# Nanobody designs against the putative HTH-type transcriptional regulator YffB

The target is YffB from Bacilli.

Target sequence: MKLSSGWEQSVYVLLILARLPENRTMSSIALANRLKVSPSYLKKIIKSLVDEGLLRSTPGKNGGFSLNKELHDISFYDVFLAIEGRGRIFQSQGLLQNFIGSESGKAKRCAITSALDEIENTLVRTLSNVSLAQVADETQYNYNLGYLDEWIDEMD

Starting nanobody: QLQLVESGGGLVQAGGSLRLSCTASGSTYGMGWFRQGPGKEREFVAYINLYDGRTYYADSVKGRFTISRDNAKNTLYLQMNSLKSEDTAVYYCAASNKPYSRDLVWGKGTRVTVSS

Backbone model:
Amino acid sequence: MKLSSGWEQSVYVLLILARLPENRTMSSIALANRLKVSPSYLKKIIKSLVDEGLLRSTPGKNGGFSLNKELHDISFYDVFLAIEGRGRIFQSQGLLQNFIGSESGKAKRCAITSALDEIENTLVRTLSNVSLAQVADETQYNYNLGYLDEWIDEMD
Amino acid sequence: QLQLVESGGGLVQAGGSLRLSCTASGSTYGMGWFRQGPGKEREFVAYINLYDGRTYYADSVKGRFTISRDNAKNTLYLQMNSLKSEDTAVYYCAASNKPYSRDLVWGKGTRVTVSS
Repeated sequence: MKLSSGWEQSVYVLLILARLPENRTMSSIALANRLKVSPSYLKKIIKSLVDEGLLRSTPGKNGGFSLNKELHDISFYDVFLAIEGRGRIFQSQGLLQNFIGSESGKAKRCAITSALDEIENTLVRTLSNVSLAQVADETQYNYNLGYLDEWIDEMD
Repeated sequence: QLQLVESGGGLVQAGGSLRLSCTASGSTYGMGWFRQGPGKEREFVAYINLYDGRTYYADSVKGRFTISRDNAKNTLYLQMNSLKSEDTAVYYCAASNKPYSRDLVWGKGTRVTVSS
């Protein structure tokens, strides 16, 4: 398992849209061009973000996408769920019973499954503890966002 | 209309300490300190997010400076320890009324001079 490129692209999409002036939207094509990523793949990612309520779609010829939540209400884990899905990260195949070959030995918690559960819990906890507001604050104070703001203003 | 008033600047010997204060006249989402040294551009020093209390520091001041806030007095502090000559600058308080704001409100600044 690895975090997909869609997860990273989603974070930057959310950060760009957070810089928009009030009532502004942005097209998926403009976002893809700014990030220099595949427009068709980004459209798929954006659809997932809309379906999960992180983005809002505004229809019409001048429509586009905008944030649907405050950045402090969005965690890395919320983005992970939107892009990677809501199921378990690791699924046991239940091989312990086959390995030991006996029905009289009702399997207790397998050491392999326990280790995988610990890894998954740590991943979820780590991702849940990082909000996009935290990332935005850190980005804004570590980097000059003037060029991004100029680009946004030029897009109307 | 949000206004920011800094105080606490002055002359101090290298290795010494100062505490800067900034009082805000209204509600803020986050507050921070910037500084501008002689012939240099204004640079980030420290920031505190007033919603969740997280703090951020420039690498050059980590471990020496501490940002904090008194919510009852709506006052931001910057405790500056182990001061160096390169810390000499005009220190500006800055605030925003929303996260990730493009427009900051600035104070008029307070001068800190660190003599060797």

Every structure described here, and every gain, loss or neutral effect, is a computational estimate rather than a measurement.

## Tyrosine 47 to isoleucine

This design seems, in prediction, to bind less strongly than its parent, the starting nanobody. Binder Tyr47 rests against target Asp137 and Tyr141. The isoleucine design cannot be placed reliably on the target, so loss of the ring's packing is only a plausible cause.

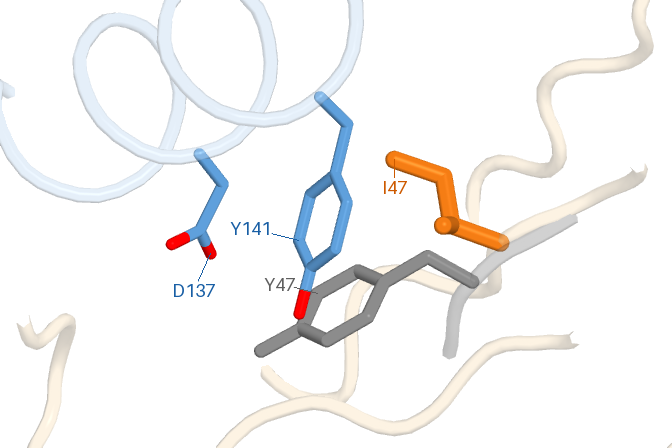
Tyrosine 47 to isoleucine beside target Asp137 and Tyr141, with the old side chain gray, the new one orange and target residues blue. Dashes in these pictures mark polar contacts in a single prediction; the text follows the consensus of the predictions, so the two can differ.

## Tyrosine 100 to methionine

Once methionine is introduced, the predicted interaction strengthens greatly, and this design becomes the parent. Binder Tyr100 lies among target Leu15, Ala18, Arg19, Leu71, Ala136, Gln140 and Leu145, and hydrogen-bonds to the Leu15 backbone. Met100 gives up that bond but keeps most of the packing, and its backbone now bonds to Gln140 as well as Arg19.

Binder Pro99 also gains contact with target Leu71 and Ala133, and binder Tyr29 bonds to target Asp137. A flexible, nonpolar chain probably fits this largely hydrophobic pocket better, letting its neighbours settle.

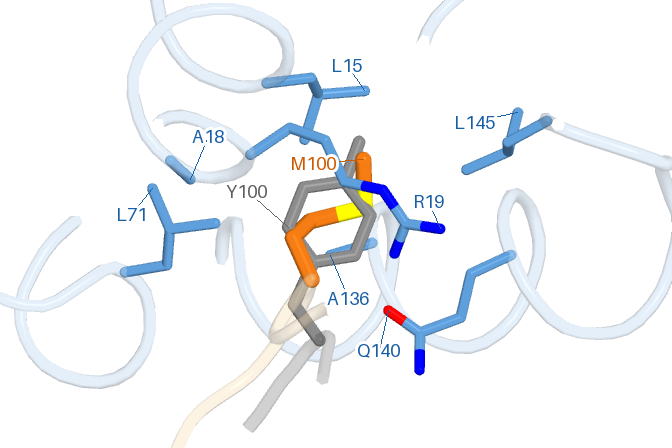
Tyrosine 100 to methionine among target Leu15, Ala18, Arg19, Leu71, Ala136, Gln140 and Leu145.

## Proline 99 to isoleucine

I read the prediction as a large loss for binding. Binder Pro99 sits against target Leu71 and Ala133, whereas the isoleucine design has no dependable bound structure. Proline restricts the backbone, which may help present the adjacent Met100.

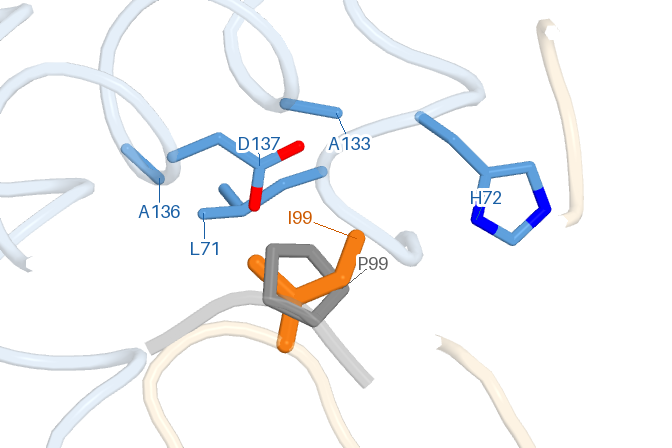
Proline 99 to isoleucine near target Leu71, His72 and Ala133.

## Tyrosine 51 to arginine and leucine 104 to arginine

In this design, the binder's modelled hold is stronger, and both substitutions are carried forward. Binder Arg51 keeps the tyrosine's contact with target His72 and adds a hydrogen bond to it. Binder Arg104 grazes target Gln140 and Tyr141, where leucine has no lasting contact, while binder Tyr47 leaves target Asp137. Positive charge may suit this acidic surface, but neither substitution can be credited alone.

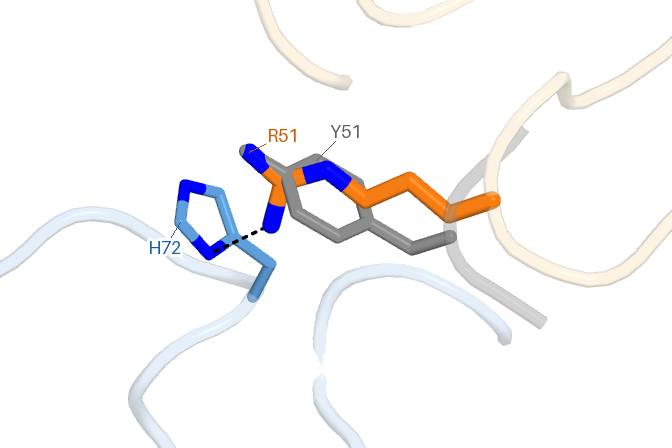
Tyrosine 51 to arginine beside target His72.

## Arginine 104 to tryptophan

For this substitution, binding is expected to hold level, and the parent keeps arginine. Binder Trp104 lies against target Tyr141, replacing arginine's glancing contacts with Gln140 and Tyr141. The fuller contact brings no evident benefit, suggesting a peripheral position.

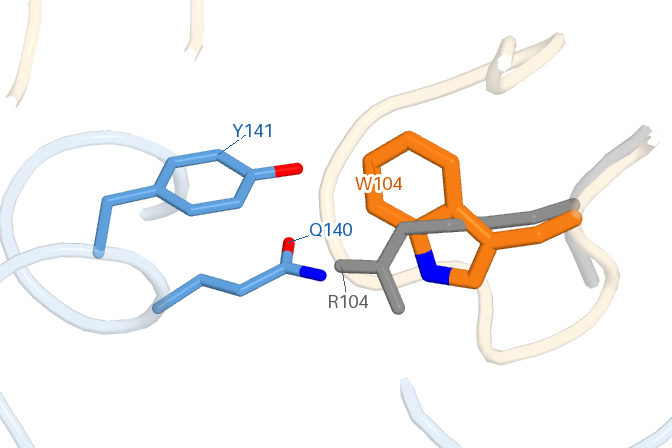
Arginine 104 to tryptophan beside target Gln140 and Tyr141.

## Arginine 51 to leucine and arginine 102 to lysine

This design appears to bind far less strongly than the parent in the computation. Binder Arg102 forms salt bridges with target Asp149 and Asp153, while lysine only brushes Arg19 and Asp149. Binder Leu51 touches target Gln134 instead of His72, and binder Tyr29 and Asn49 lose their hydrogen bonds to target Asp137, although the binder's Gly30 backbone gains one. Either substitution could be responsible.

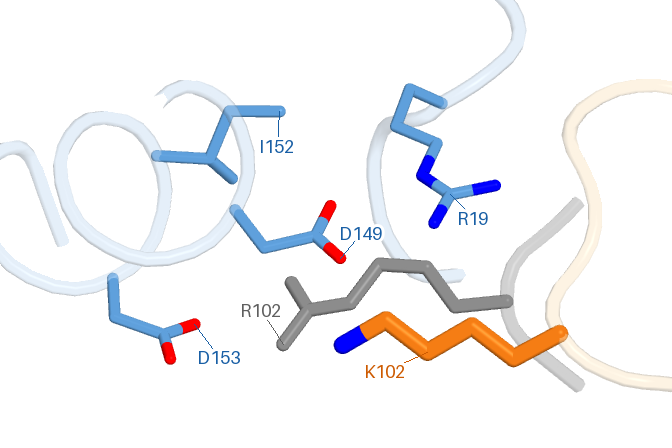
Arginine 102 to lysine near target Arg19, Asp149, Ile152 and Asp153.

## Asparagine 49 to aspartate

Once aspartate is in place, the computed interaction weakens. Binder Asn49 hydrogen-bonds to target Asp137; Asp49 instead puts a negative charge near it and bonds to target His72. Binder Arg51 trades its own His72 bond for salt bridges with target Glu70 and Asp73. These apparently fail to offset the repulsion and the lost bond at Asp137.

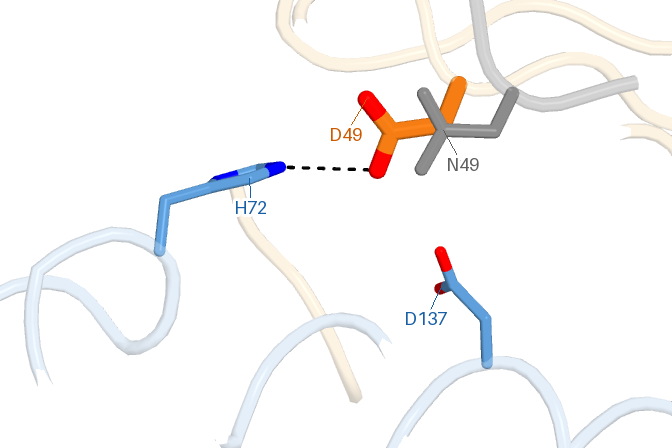
Asparagine 49 to aspartate beside target His72 and Asp137.

## Tyrosine 56 to valine

As I see it, this substitution is a predicted loss for binding. Binder Tyr56 spans target Asp137, Glu138 and Tyr141, but valine reaches only Tyr141. Binder Tyr47 picks up packing and a hydrogen bond at target Asp137, seemingly too little to replace the ring's broad coverage.

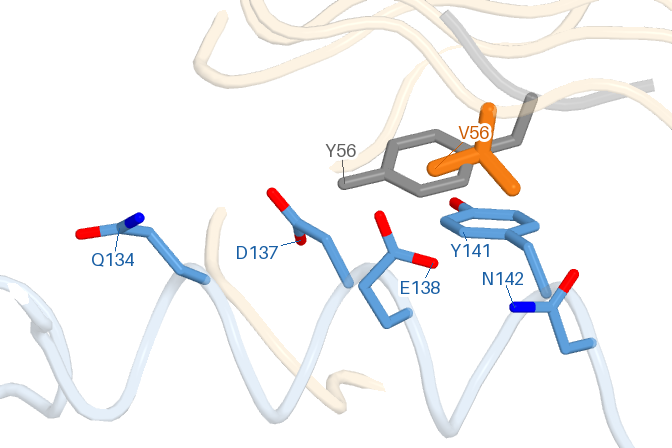
Tyrosine 56 to valine near target Asp137, Glu138 and Tyr141.

## Proline 99 to isoleucine, in the parent with Arg51 and Arg104

In this design, the binder's predicted grip is weaker. Ile99 keeps proline's contacts with target Leu71 and Ala133 and adds His72. Binder Tyr47 regains target Asp137, but binder Tyr29 loses both its hydrogen bond and its packing there. Extra local contact may come at the expense of a neighbouring loop's fit.

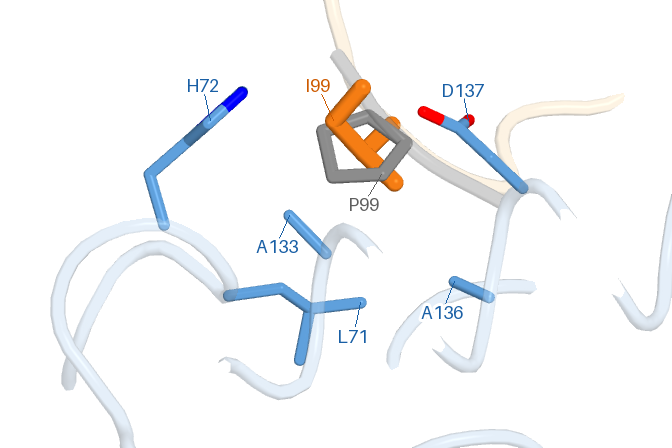
Proline 99 to isoleucine among target Leu71, His72, Ala133 and Asp137.

## Arginine 102 to serine

With serine here, binding is expected to fall sharply. No trustworthy placement emerges for the design. Serine is short and uncharged, so the likely cost is binder Arg102's salt bridges to target Asp149 and Asp153, which seem to outweigh its closeness to the positive target Arg19.

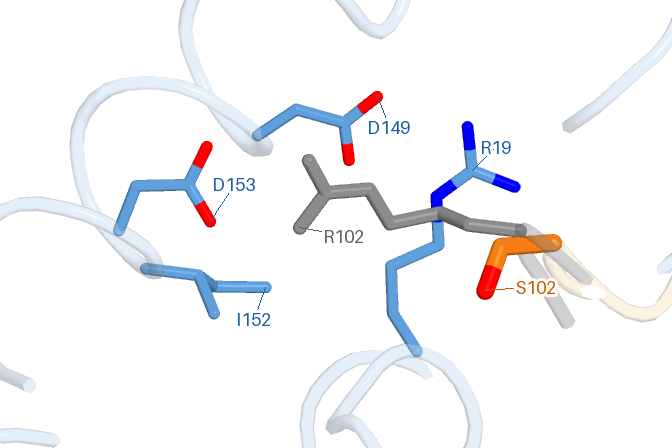
Arginine 102 to serine, laid onto the parent's pose, near target Arg19, Asp149 and Asp153.

## Methionine 100 to tyrosine

This reversion seems, as modelled, to bind far less strongly than the parent. Binder Tyr100 recovers its bond to the target Leu15 backbone but loses the backbone bond to target Gln140. It also contacts target Leu71 as binder Pro99 loses that contact, and binder Tyr29 and Tyr56 shed some packing. The ring may crowd the pocket enough to disturb the surrounding fit.

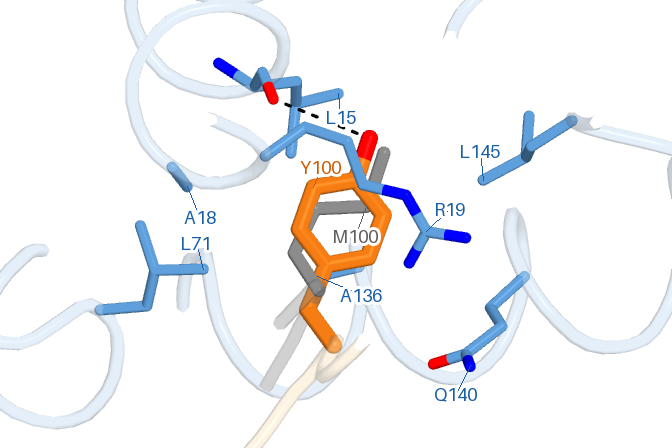
Methionine 100 to tyrosine among target Leu15, Arg19, Leu71 and Gln140.

## Arginine 54 to serine

Once serine is introduced, the predicted interaction persists about unaltered, and the parent stays. Binder Arg54 lies against target Gln134 and hydrogen-bonds to it, while serine makes no persistent contact. That interaction appears dispensable, perhaps because water serves the glutamine equally well.

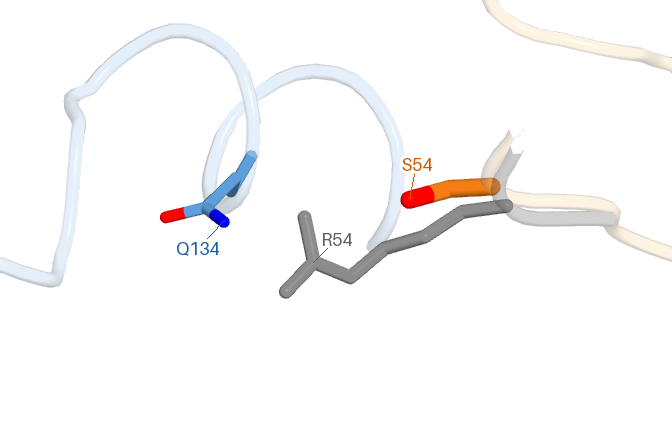
Arginine 54 to serine beside target Gln134.

## Tyrosine 47 to phenylalanine and proline 99 to threonine

I take this pair to be a loss for computed binding. Binder Phe47 still meets target Tyr141. Binder Thr99 keeps target Leu71 and Ala133, adding contact with Ala136 and a hydrogen bond to Asp137. The contacts do not explain the decline, and the two effects cannot be separated.

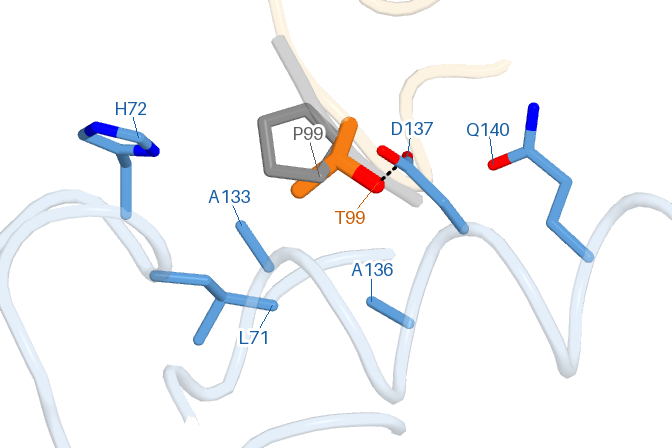
Proline 99 to threonine near target Leu71, Ala133, Ala136 and Asp137.

## Serine 96 to glutamine

In the glutamine design, the binder's predicted hold is stronger, making it the new parent. Binder Ser96 has no stable target partner, whereas Gln96 hydrogen-bonds to target Gln140 and Tyr141. The longer amide probably bridges a gap that serine cannot, more than repaying the loss of binder Met100's backbone bond to Gln140.

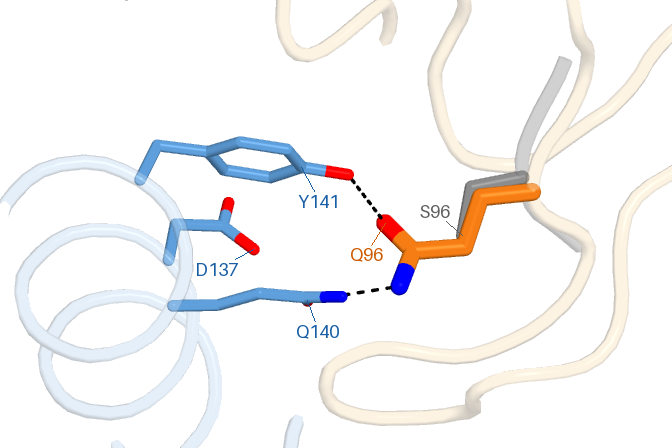
Serine 96 to glutamine near target Asp137, Gln140 and Tyr141.

## Asparagine 97 to leucine

For this substitution, binding is expected to stay about the same, and it is not carried forward. Neither residue at binder position 97 engages the target consistently, which likely accounts for the tolerance.

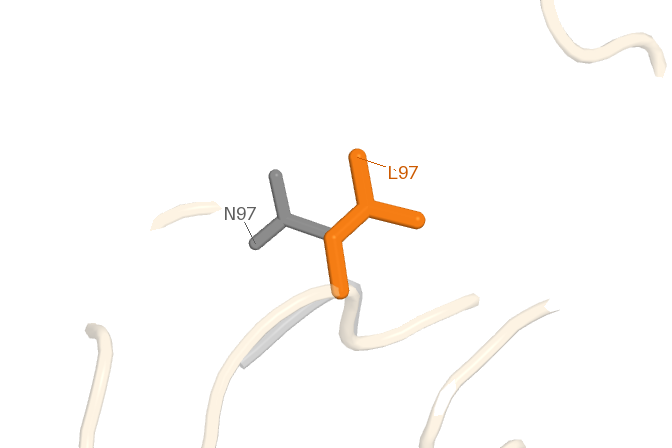
Asparagine 97 to leucine, with no target residue close enough to be drawn.

## Tyrosine 56 to arginine

The prediction suggests that this design binds far less strongly than the parent. Binder Arg56 loses the tyrosine's contacts with target Asp137, Glu138 and Tyr141, and the nanobody shifts. Its Phe44 and Tyr47 leave target Tyr141, while its Arg51 pairs with target Asp137 and its Asp52 comes unfavourably near that same acid. As with valine, the missing ring seems to matter, and positive charge does not replace it.

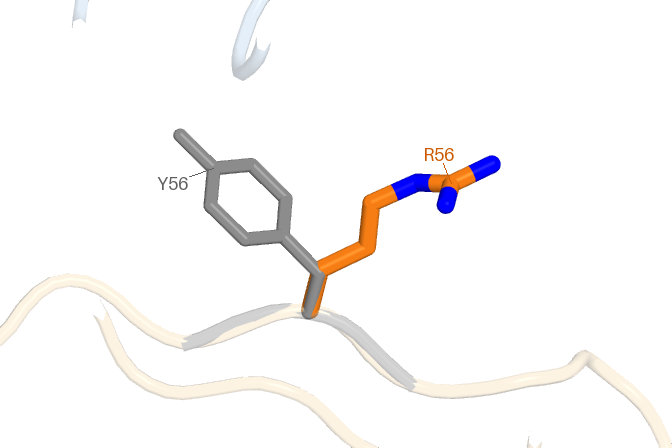
Tyrosine 56 to arginine, with the parent laid onto the new pose and no target residue close enough to be drawn.

## Methionine 100 to arginine

Once arginine is introduced, the modelled interaction weakens greatly, and the bound arrangement is uncertain. Binder Met100 sits among target Leu15, Ala18, Ala136 and Leu145, next to Arg19. Burying a positive charge in this nonpolar pocket, beside another, is probably costly.

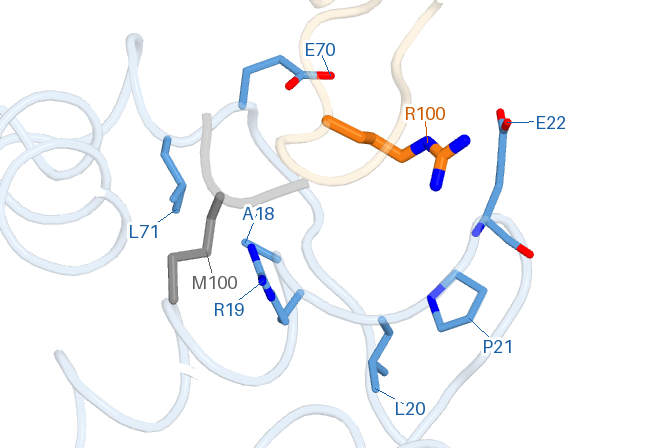
Methionine 100 to arginine, laid onto the parent's pose, near target Ala18, Arg19, Glu22 and Leu71.

## Arginine 54 to serine and methionine 100 to phenylalanine

To my eye, this pair is a predicted loss for binding. Binder Ser54 drops the contact with target Gln134, while binder Phe100 keeps methionine's contacts and adds target Thr139 and Gln140. Since serine alone is neutral in an earlier parent, the rigid ring is the likelier cause, in line with tyrosine at this position.

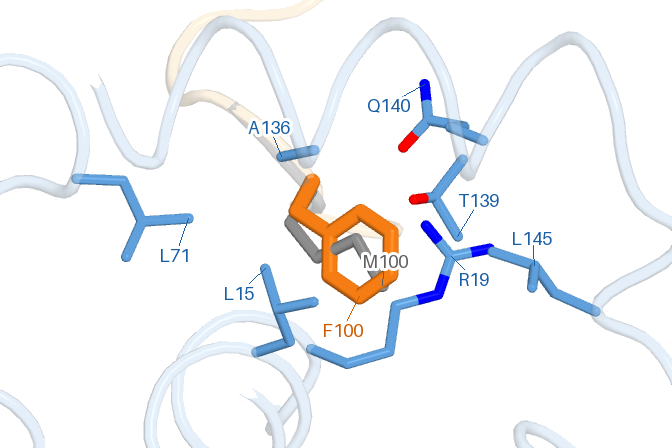
Methionine 100 to phenylalanine among target Leu15, Arg19, Ala136, Thr139 and Gln140.

## The resulting design and the target's preferences

The best design carries tyrosine 51 to arginine, serine 96 to glutamine, tyrosine 100 to methionine and leucine 104 to arginine. Its predicted binding is far better than the starting nanobody's, with moderate confidence in the modelled interface.

Final sequence: QLQLVESGGGLVQAGGSLRLSCTASGSTYGMGWFRQGPGKEREFVAYINLRDGRTYYADSVKGRFTISRDNAKNTLYLQMNSLKSEDTAVYYCAAQNKPMSRDRVWGKGTRVTVSS

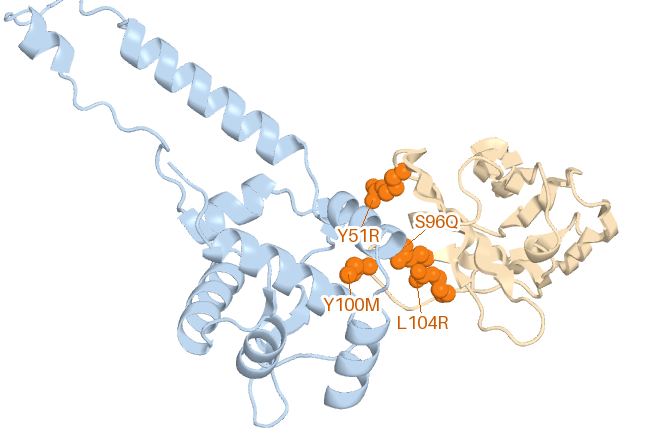
The final complex, with the target pale blue, the binder pale orange and side chains that differ from the start as orange spheres.

The predictions favor a binder loop with proline at 99, flexible and nonpolar methionine at 100 for the pocket around target Leu15, and arginine at 102 for target Asp149 and Asp153. Along the target helix bearing Asp137, Gln140 and Tyr141, they favor tyrosines at binder positions 47 and 56 and neutral, hydrogen-bonding amides at 49 and 96. Binder Tyr29 and Phe44 also meet this helix but are untested. Arginines at binder positions 51 and 104 are favored as a pair, while 54, 97 and 104 each tolerate a quite different residue.

On the binder, the predictions argue against aromatic rings or positive charge at 100, negative charge at 49, shortening Arg102, replacing Pro99, and removing the rings at 47 or 56. They favor side chains that preserve their neighbours' fit over those that merely touch more of the target.